User: The target is the hydrogenase maturation factor HypA from Corynebacterium, possibly just one domain of it, and the starting design is a 63-residue minibinder.

Target: MHELSLLAGVVDAAVEAAAGRTVKQVNLDVGTMSGAVPDILENTWPIAIEGTPLAGTKLELTIIPATVFCPGCNGEQEIDEFFALTCPVCGTPTADMRHGREFQLTSIDVEK

Starting design: QRIDFRMNLEALIVFRKFKKEVKELLKNDENAKEKVEEILKEYFKENGDEDQVKVVLKLLLKQ

Here is the predicted structure of the unmutated complex.
Amino acid sequence: MHELSLLAGVVDAAVEAAAGRTVKQVNLDVGTMSGAVPDILENTWPIAIEGTPLAGTKLELTIIPATVFCPGCNGEQEIDEFFALTCPVCGTPTADMRHGREFQLTSIDVEK
Amino acid sequence: QRIDFRMNLEALIVFRKFKKEVKELLKNDENAKEKVEEILKEYFKENGDEDQVKVVLKLLLKQ
Repeated sequence: MHELSLLAGVVDAAVEAAAGRTVKQVNLDVGTMSGAVPDILENTWPIAIEGTPLAGTKLELTIIPATVFCPGCNGEQEIDEFFALTCPVCGTPTADMRHGREFQLTSIDVEK
Repeated sequence: QRIDFRMNLEALIVFRKFKKEVKELLKNDENAKEKVEEILKEYFKENGDEDQVKVVLKLLLKQ
């Protein structure tokens, strides 16, 4: 399962960044077009942390909507999986995706 | 306390892939840090993601 492999990498990095401190929470940005499924990430997290220093650690996901910049609207417009290289509001051609592909370990929360 | 360090997917993959190999290199080669840095720069050169190289290097060398 791809989500377990992704989370194993997150766990390894979080453990190292903690440098022996107790990790309370791991914070992860996930774009809606990243290919990772938020519900699967949440359900797989307990398995990924089993037997690691992160026992009891919470996974906090921030879901990042996919957006394009539309020169016709002069602004970002949210898109979905049916995006076809046109602005969903005005129809101006655009391929300038600004968000939606993120998969980033952004931070960890540790005890003092 | 929140520790910010932002690692994208590629950086996470590289860190996990090379973690064991770098640990062994650091034991056996006094010039290991320079060699690891060169390897990571070559690996990330096509993407131009220098900030990710620095984060990955920092985590790899703390082991």

How does the binder sit?

Reply: All structures and binding effects here are model predictions, so experiments might show something different. The binder's opening stretch runs along the target strand from F103 to V110, pairing through backbone hydrogen bonds. Its first helix lies against a target helix, where binder L9 and L12 meet hydrophobic side chains and binder R16 and K19 form salt bridges with target D12. Binder L59, in the third helix, rests against target A13, E16 and A17.

User: What does R to N at position 6 do in the first trial?

Reply: It is predicted to be neutral, so the start remains the incumbent, the best design so far. This binder strand residue loses its salt bridge to target D29, but still hydrogen-bonds to target Q104, and its backbone now pairs with L105 as well as T106. The salt bridge seems dispensable.

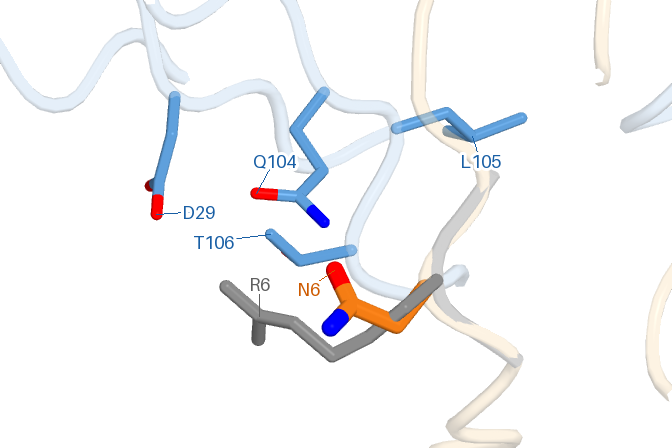
R to N at position 6 near target D29, Q104, L105 and T106, with the old side chain gray, the new one orange and target residues blue. The close-ups each come from a single predicted structure, whose polar contacts are dashed; a bond that most other predictions lack is treated as absent in the text.

User: And D to A at position 4, with L to V at position 59?

Reply: The pair ranks worse, with no reliable placement on the target. Binder D4 only grazes target T106 and S107, whereas L59 leans on the target helix. A shorter valine may not reach it, though either mutation could be responsible.

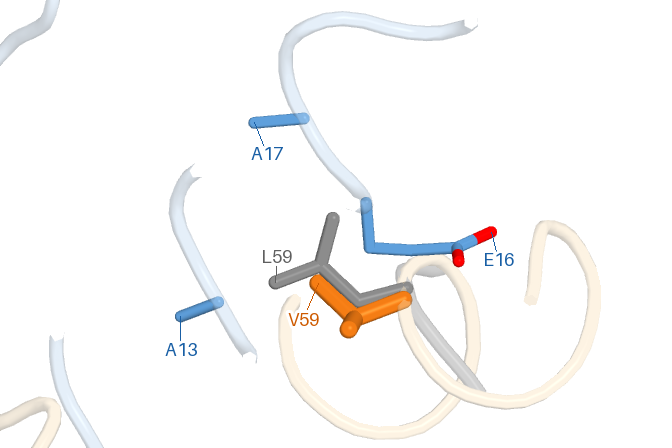
L to V at position 59, overlaid on the earlier pose, with target A13, E16 and A17.

User: What about L to K at position 9 and R to E at position 16?

Reply: The ranking is essentially unchanged. Binder K9 keeps leucine's contacts with target L6 and F103, presumably through its hydrocarbon stem. Binder E16 replaces a salt bridge with a like charge near target D12, but a new bridge from binder K23 to target E16 may compensate.

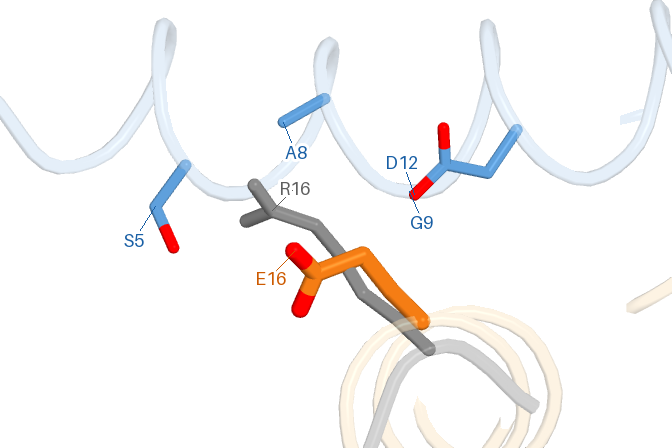
R to E at position 16, with target S5, A8, G9 and D12.

User: How does L to I at position 9 fare?

Reply: The calculation has no real preference. Isoleucine loses side-chain contact with target F103 but keeps the backbone hydrogen bond to it and still touches target L6, which apparently suffices.

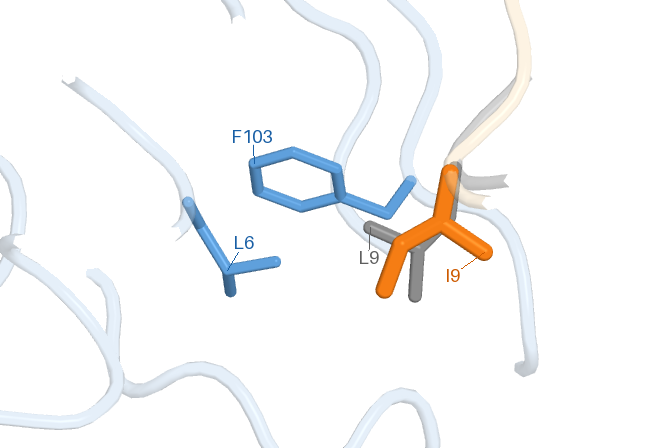
L to I at position 9, with target L6 and F103.

User: Suppose we make R to E at position 2 and L to A at position 59.

Reply: That is computed to be strongly unfavorable, and the pose becomes uncertain. Binder R2 forms a salt bridge with target D109, which glutamate would repel, while alanine removes most of the side chain resting on the target helix. Both are plausible costs.

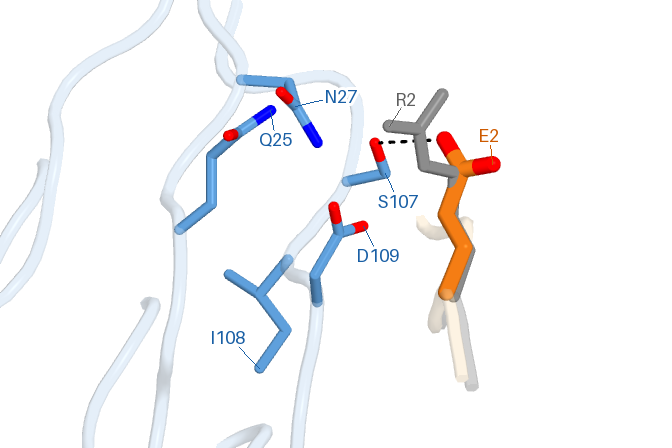
R to E at position 2, with target Q25, N27, S107, I108 and D109.

User: What happens with F to L at position 5?

Reply: It ranks better and becomes the incumbent. In this binder loop, leucine keeps the contacts with target A17 and L105 and gives up those with S107 and I108. Neighboring binder R6 gains hydrogen bonds to target Q104 and L105, so the smaller side chain may let the strands pair more closely.

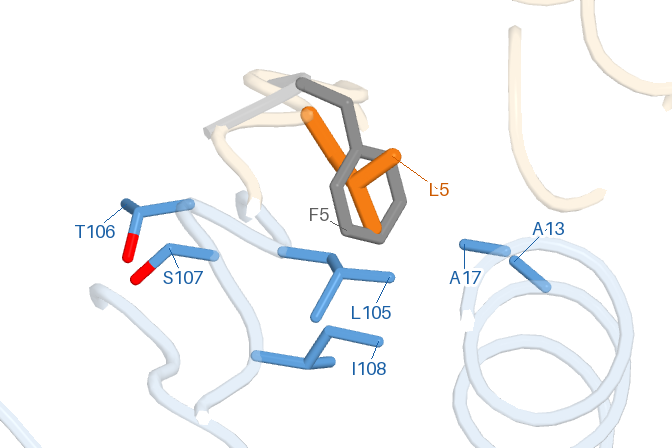
F to L at position 5, with target A13, A17, L105, T106, S107 and I108.

User: And L to S at position 12?

Reply: This is predicted to be highly deleterious, leaving no dependable pose. Binder L12 nestles among target V10, F103 and L105, where helix meets strand. Small, polar serine probably leaves that hydrophobic patch unfilled.

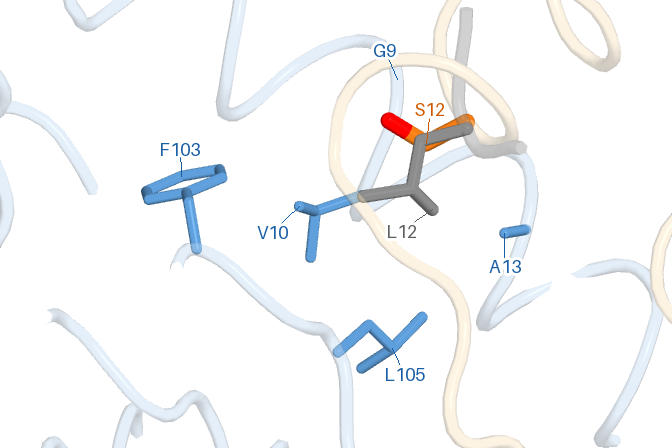
L to S at position 12, with target G9, V10, A13, F103 and L105.

User: How about L to Y at position 5 with L to R at position 59?

Reply: The calculation strongly disfavors them and cannot settle on a pose. Both binder leucines touch target A17. Tyrosine may crowd that spot, and arginine puts a charge where a hydrophobic side chain fits, but the trial cannot separate these effects.

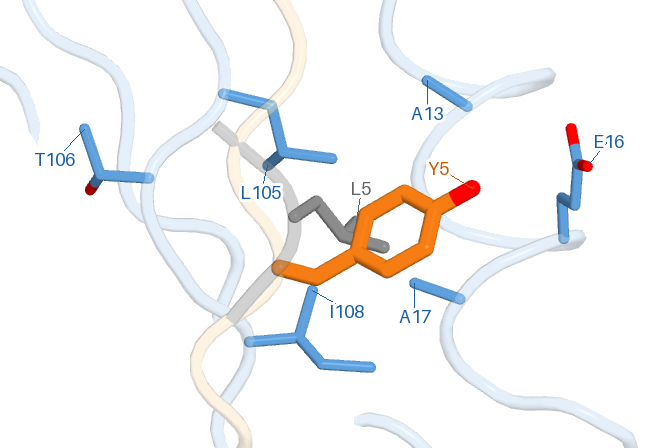
L to Y at position 5, with target A13, E16, A17, L105, T106 and I108.

User: What does R to N at position 6 do now that position 5 is leucine?

Reply: It ranks about level with the incumbent. Either residue hydrogen-bonds to target Q104 and pairs with the backbone of L105 and T106, suggesting that the main chain does most of the work.

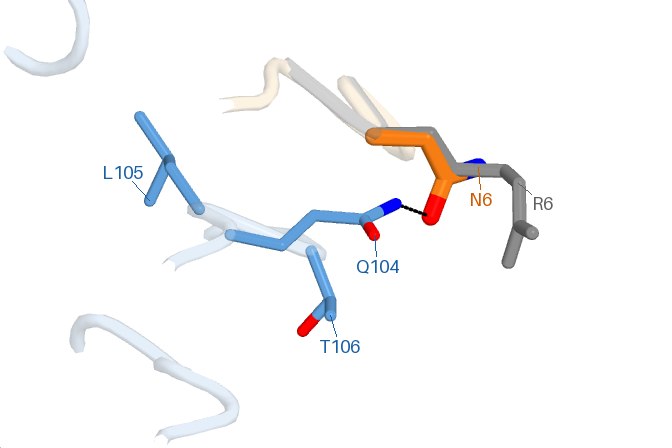
R to N at position 6, with target Q104, L105 and T106.

User: Consider I to L at position 3 and K to E at position 19.

Reply: Together they rank far worse. Binder L3 still meets target I108 and V110, but E19 loses the salt bridge to target D12. The pose shifts, and binder L12 leaves target V10 and F103. Charge repulsion or leucine's weaker preference for strands could drive the movement.

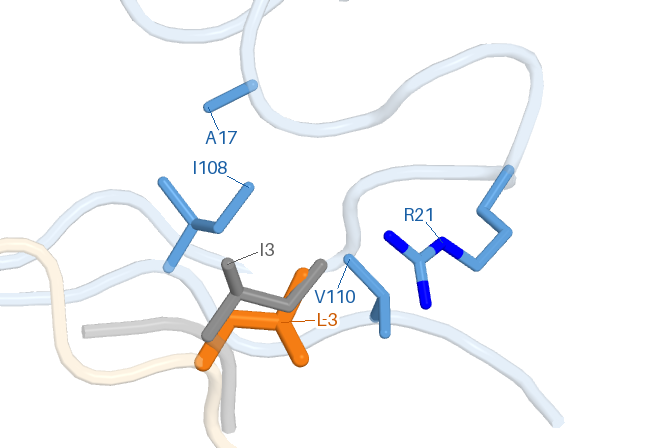
I to L at position 3, with target A17, R21, I108 and V110.

User: And R to I at position 2 with K to M at position 62?

Reply: These are predicted to be beneficial, and both enter the incumbent. Binder R2, by now touching only target S107, becomes an isoleucine lying against target D109. In the third helix, binder K62 sits near the like-charged target R21, whereas methionine settles against target E16 and A17. Less repulsion and more packing could explain the gain, though neither mutation is tested alone.

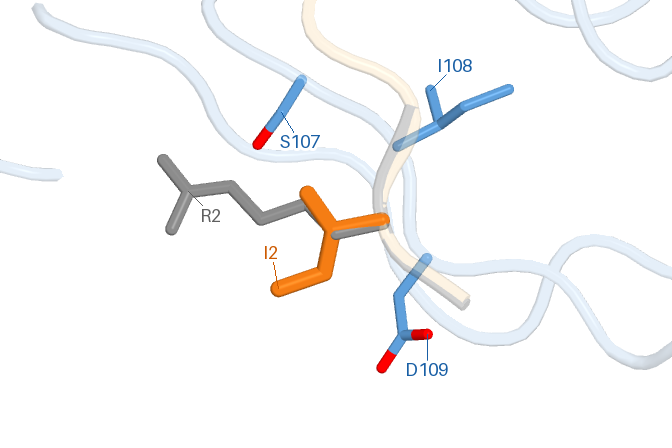
R to I at position 2, with target S107, I108 and D109.

User: What about I to M at position 2, I to V at position 3 and R to D at position 16?

Reply: The combination is computed to be very unfavorable, with no trustworthy pose. Valine offers less surface to target I108 and V110, methionine alters the contact with target D109, and aspartate would put a negative charge beside target D12. Any of these may contribute.

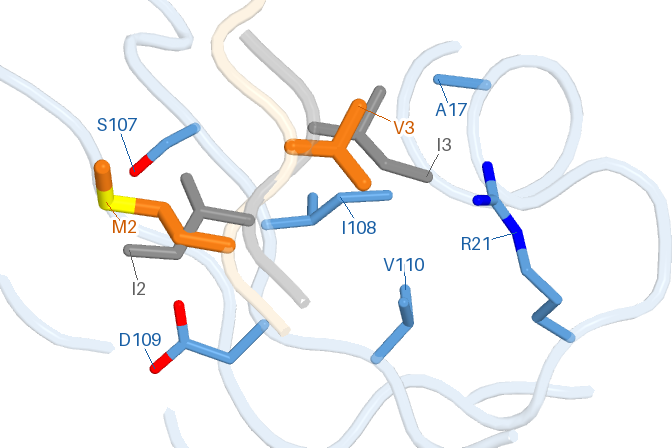
I to V at position 3 and I to M at position 2, with target A17, R21 and S107 through V110.

User: Take L to Y at position 5, F to R at position 15 and R to Q at position 16.

Reply: This ranks far worse, and the binder's placement is unresolved. The mutations remove the binder ring covering target D12, A13 and E16, along with a salt bridge to D12. Tyrosine at position 5 again accompanies a large loss, though never on its own.

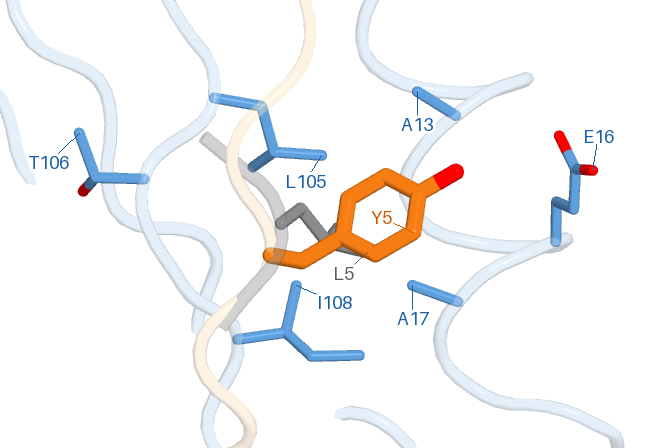
L to Y at position 5, with target A13, E16, A17, L105, T106 and I108.

User: How do M to L at position 7, L to I at position 9 and F to Y at position 15 fare?

Reply: They are heavily disfavored by the calculation. Binder I9 and Y15 keep their predecessors' contacts, but L7 no longer reaches target A13. Binder L12 also loses target L105, and binder K19 loses its salt bridge. Since the mutation at position 9 is neutral in an earlier design, suspicion falls on the other two.

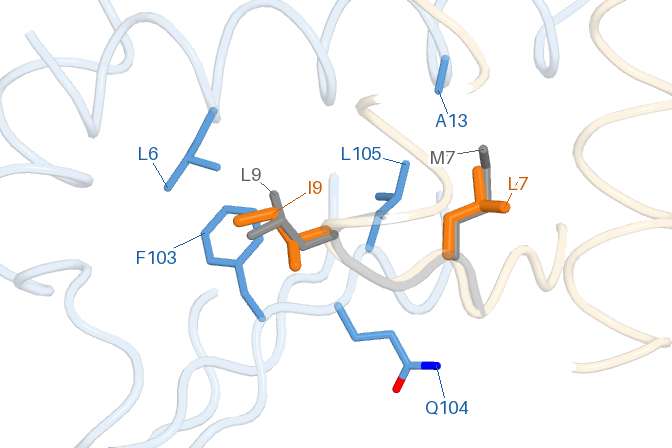
M to L at position 7 and L to I at position 9, with target L6, A13, F103, Q104 and L105.

User: And Q to Y at position 1, M to R at position 7 and Q to R at position 63?

Reply: The predicted effect is severely deleterious, with no convincing pose. Binder Q1 and Q63 hold the chain ends against target V110 and E16, respectively. Binder M7 lies between target A13 and L105, where a charge is likely costly, although the terminal mutations may matter too.

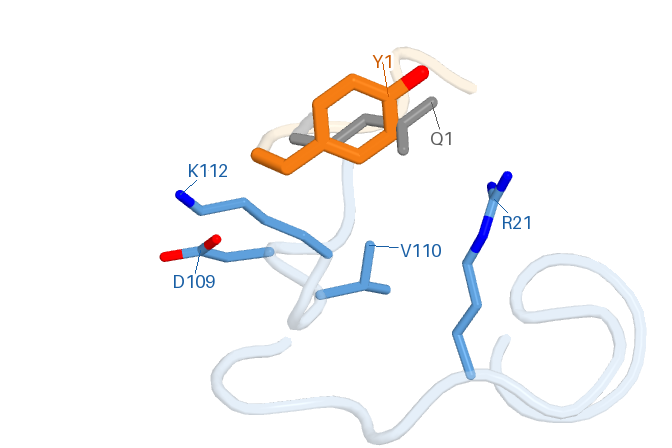
Q to Y at position 1, with target R21, D109, V110 and K112.

User: What if R to N at position 6 comes with I to M at position 13?

Reply: The prediction is neutral, so neither is kept. Binder N6 preserves the backbone pairing and adds a hydrogen bond to target Q104. Position 13, in the binder's first helix, makes no lasting target contact with either side chain.

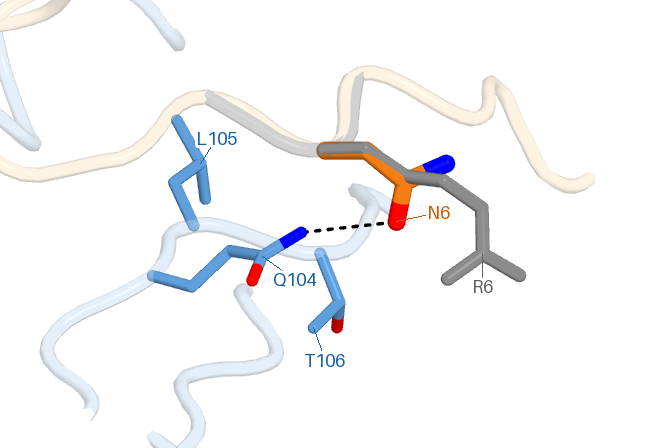
R to N at position 6, with target Q104, L105 and T106.

User: And R to N at position 6 with E to P at position 30 and N to L at position 47?

Reply: This set is computed to be favorable, and all three join the incumbent. The contacts do not explain why: binder N6 keeps the same backbone bonds, while loop position 30 and helix position 47 have no steady contact with the target. As N6 is neutral elsewhere, the other mutations may help by stabilizing the binder's fold.

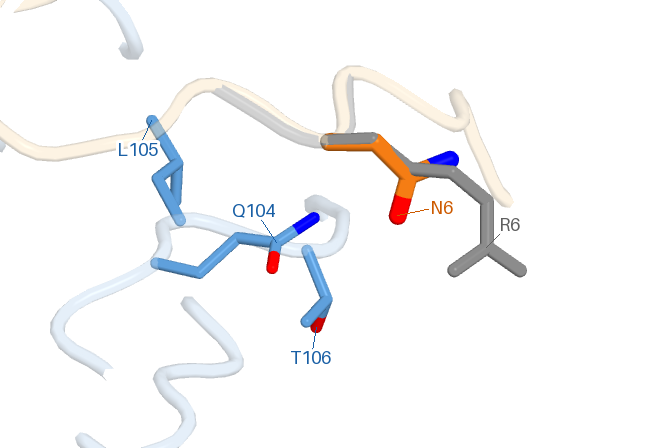
R to N at position 6, with target Q104, L105 and T106.

User: What about L to I at position 5 and L to F at position 12?

Reply: They rank much worse. Binder I5 adds a contact with target I108, and F12 adds target G9 and A13. However, binder M7 loses target A13, and binder M62 and Q63 lose target E16. The new shapes may wedge the rest of the binder away from the target helix.

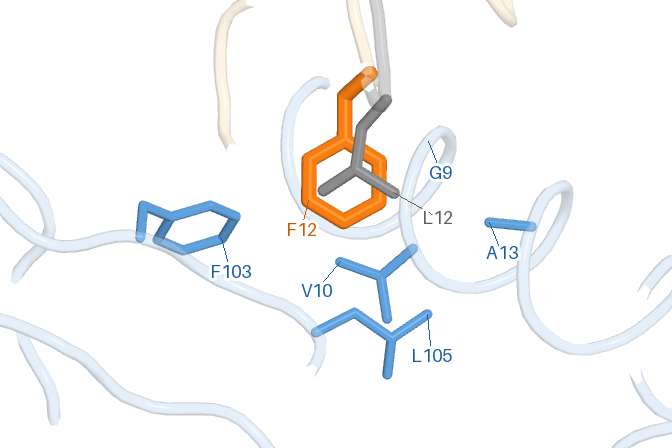
L to F at position 12, with target G9, V10, A13, F103 and L105.

User: And N to H at position 6, R to T at position 16 and K to S at position 19?

Reply: The net effect is predicted to be neutral, and the incumbent stays. Binder H6 retains the strand pairing and gains a hydrogen bond to target Q104. T16 only brushes the target and S19 has no stable contact, so both salt bridges to target D12 disappear. They seem inessential in this combination.

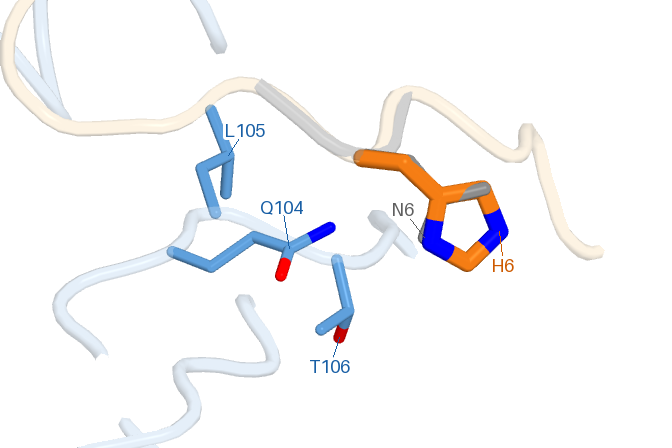
N to H at position 6, with target Q104, L105 and T106.

User: Which design is best overall?

Reply: The incumbent carrying I2, L5, N6, P30, L47 and M62 ranks far better than the start, with a confidently predicted interface.

Final design: QIIDLNMNLEALIVFRKFKKEVKELLKNDPNAKEKVEEILKEYFKELGDEDQVKVVLKLLLMQ

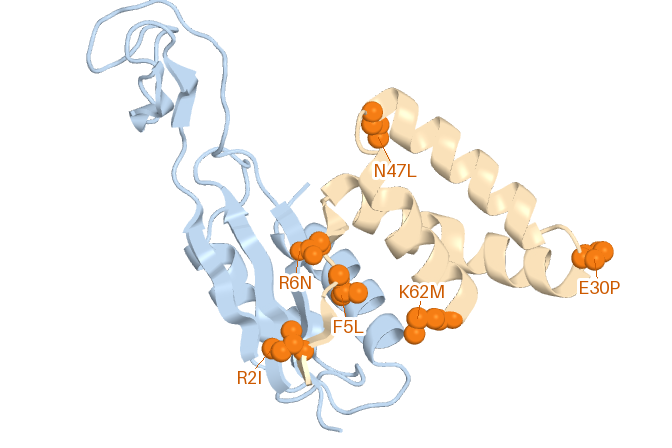
The final complex, with the target pale blue, the binder pale orange and side chains that differ from the start as orange spheres.

User: So what does this target want from a binder?

Reply: The predictions favor backbone pairing along target F103 to V110, supported by well-fitted hydrophobic side chains. The clearest preferences are binder L12 against target V10, F103 and L105, where serine is very costly, and leucine over phenylalanine at position 5. Trials with several mutations also support keeping binder I3 against target I108 and V110, and binder M7, F15, L59 and M62 along the target helix around A13, E16 and A17.

Binder positions 6 and 9 tolerate several side chains while their backbone bonds persist. Binder R16 and K19 complement target D12, but can be exchanged for small polar residues in at least one combination.

The calculations argue against shrinking the leucines at positions 12 and 59 and, more tentatively, against aromatic rings at 5 or 12, charges at 7, 15 or 59, and acidic residues at 2 or 19. Fit appears to matter more than simply adding contacts.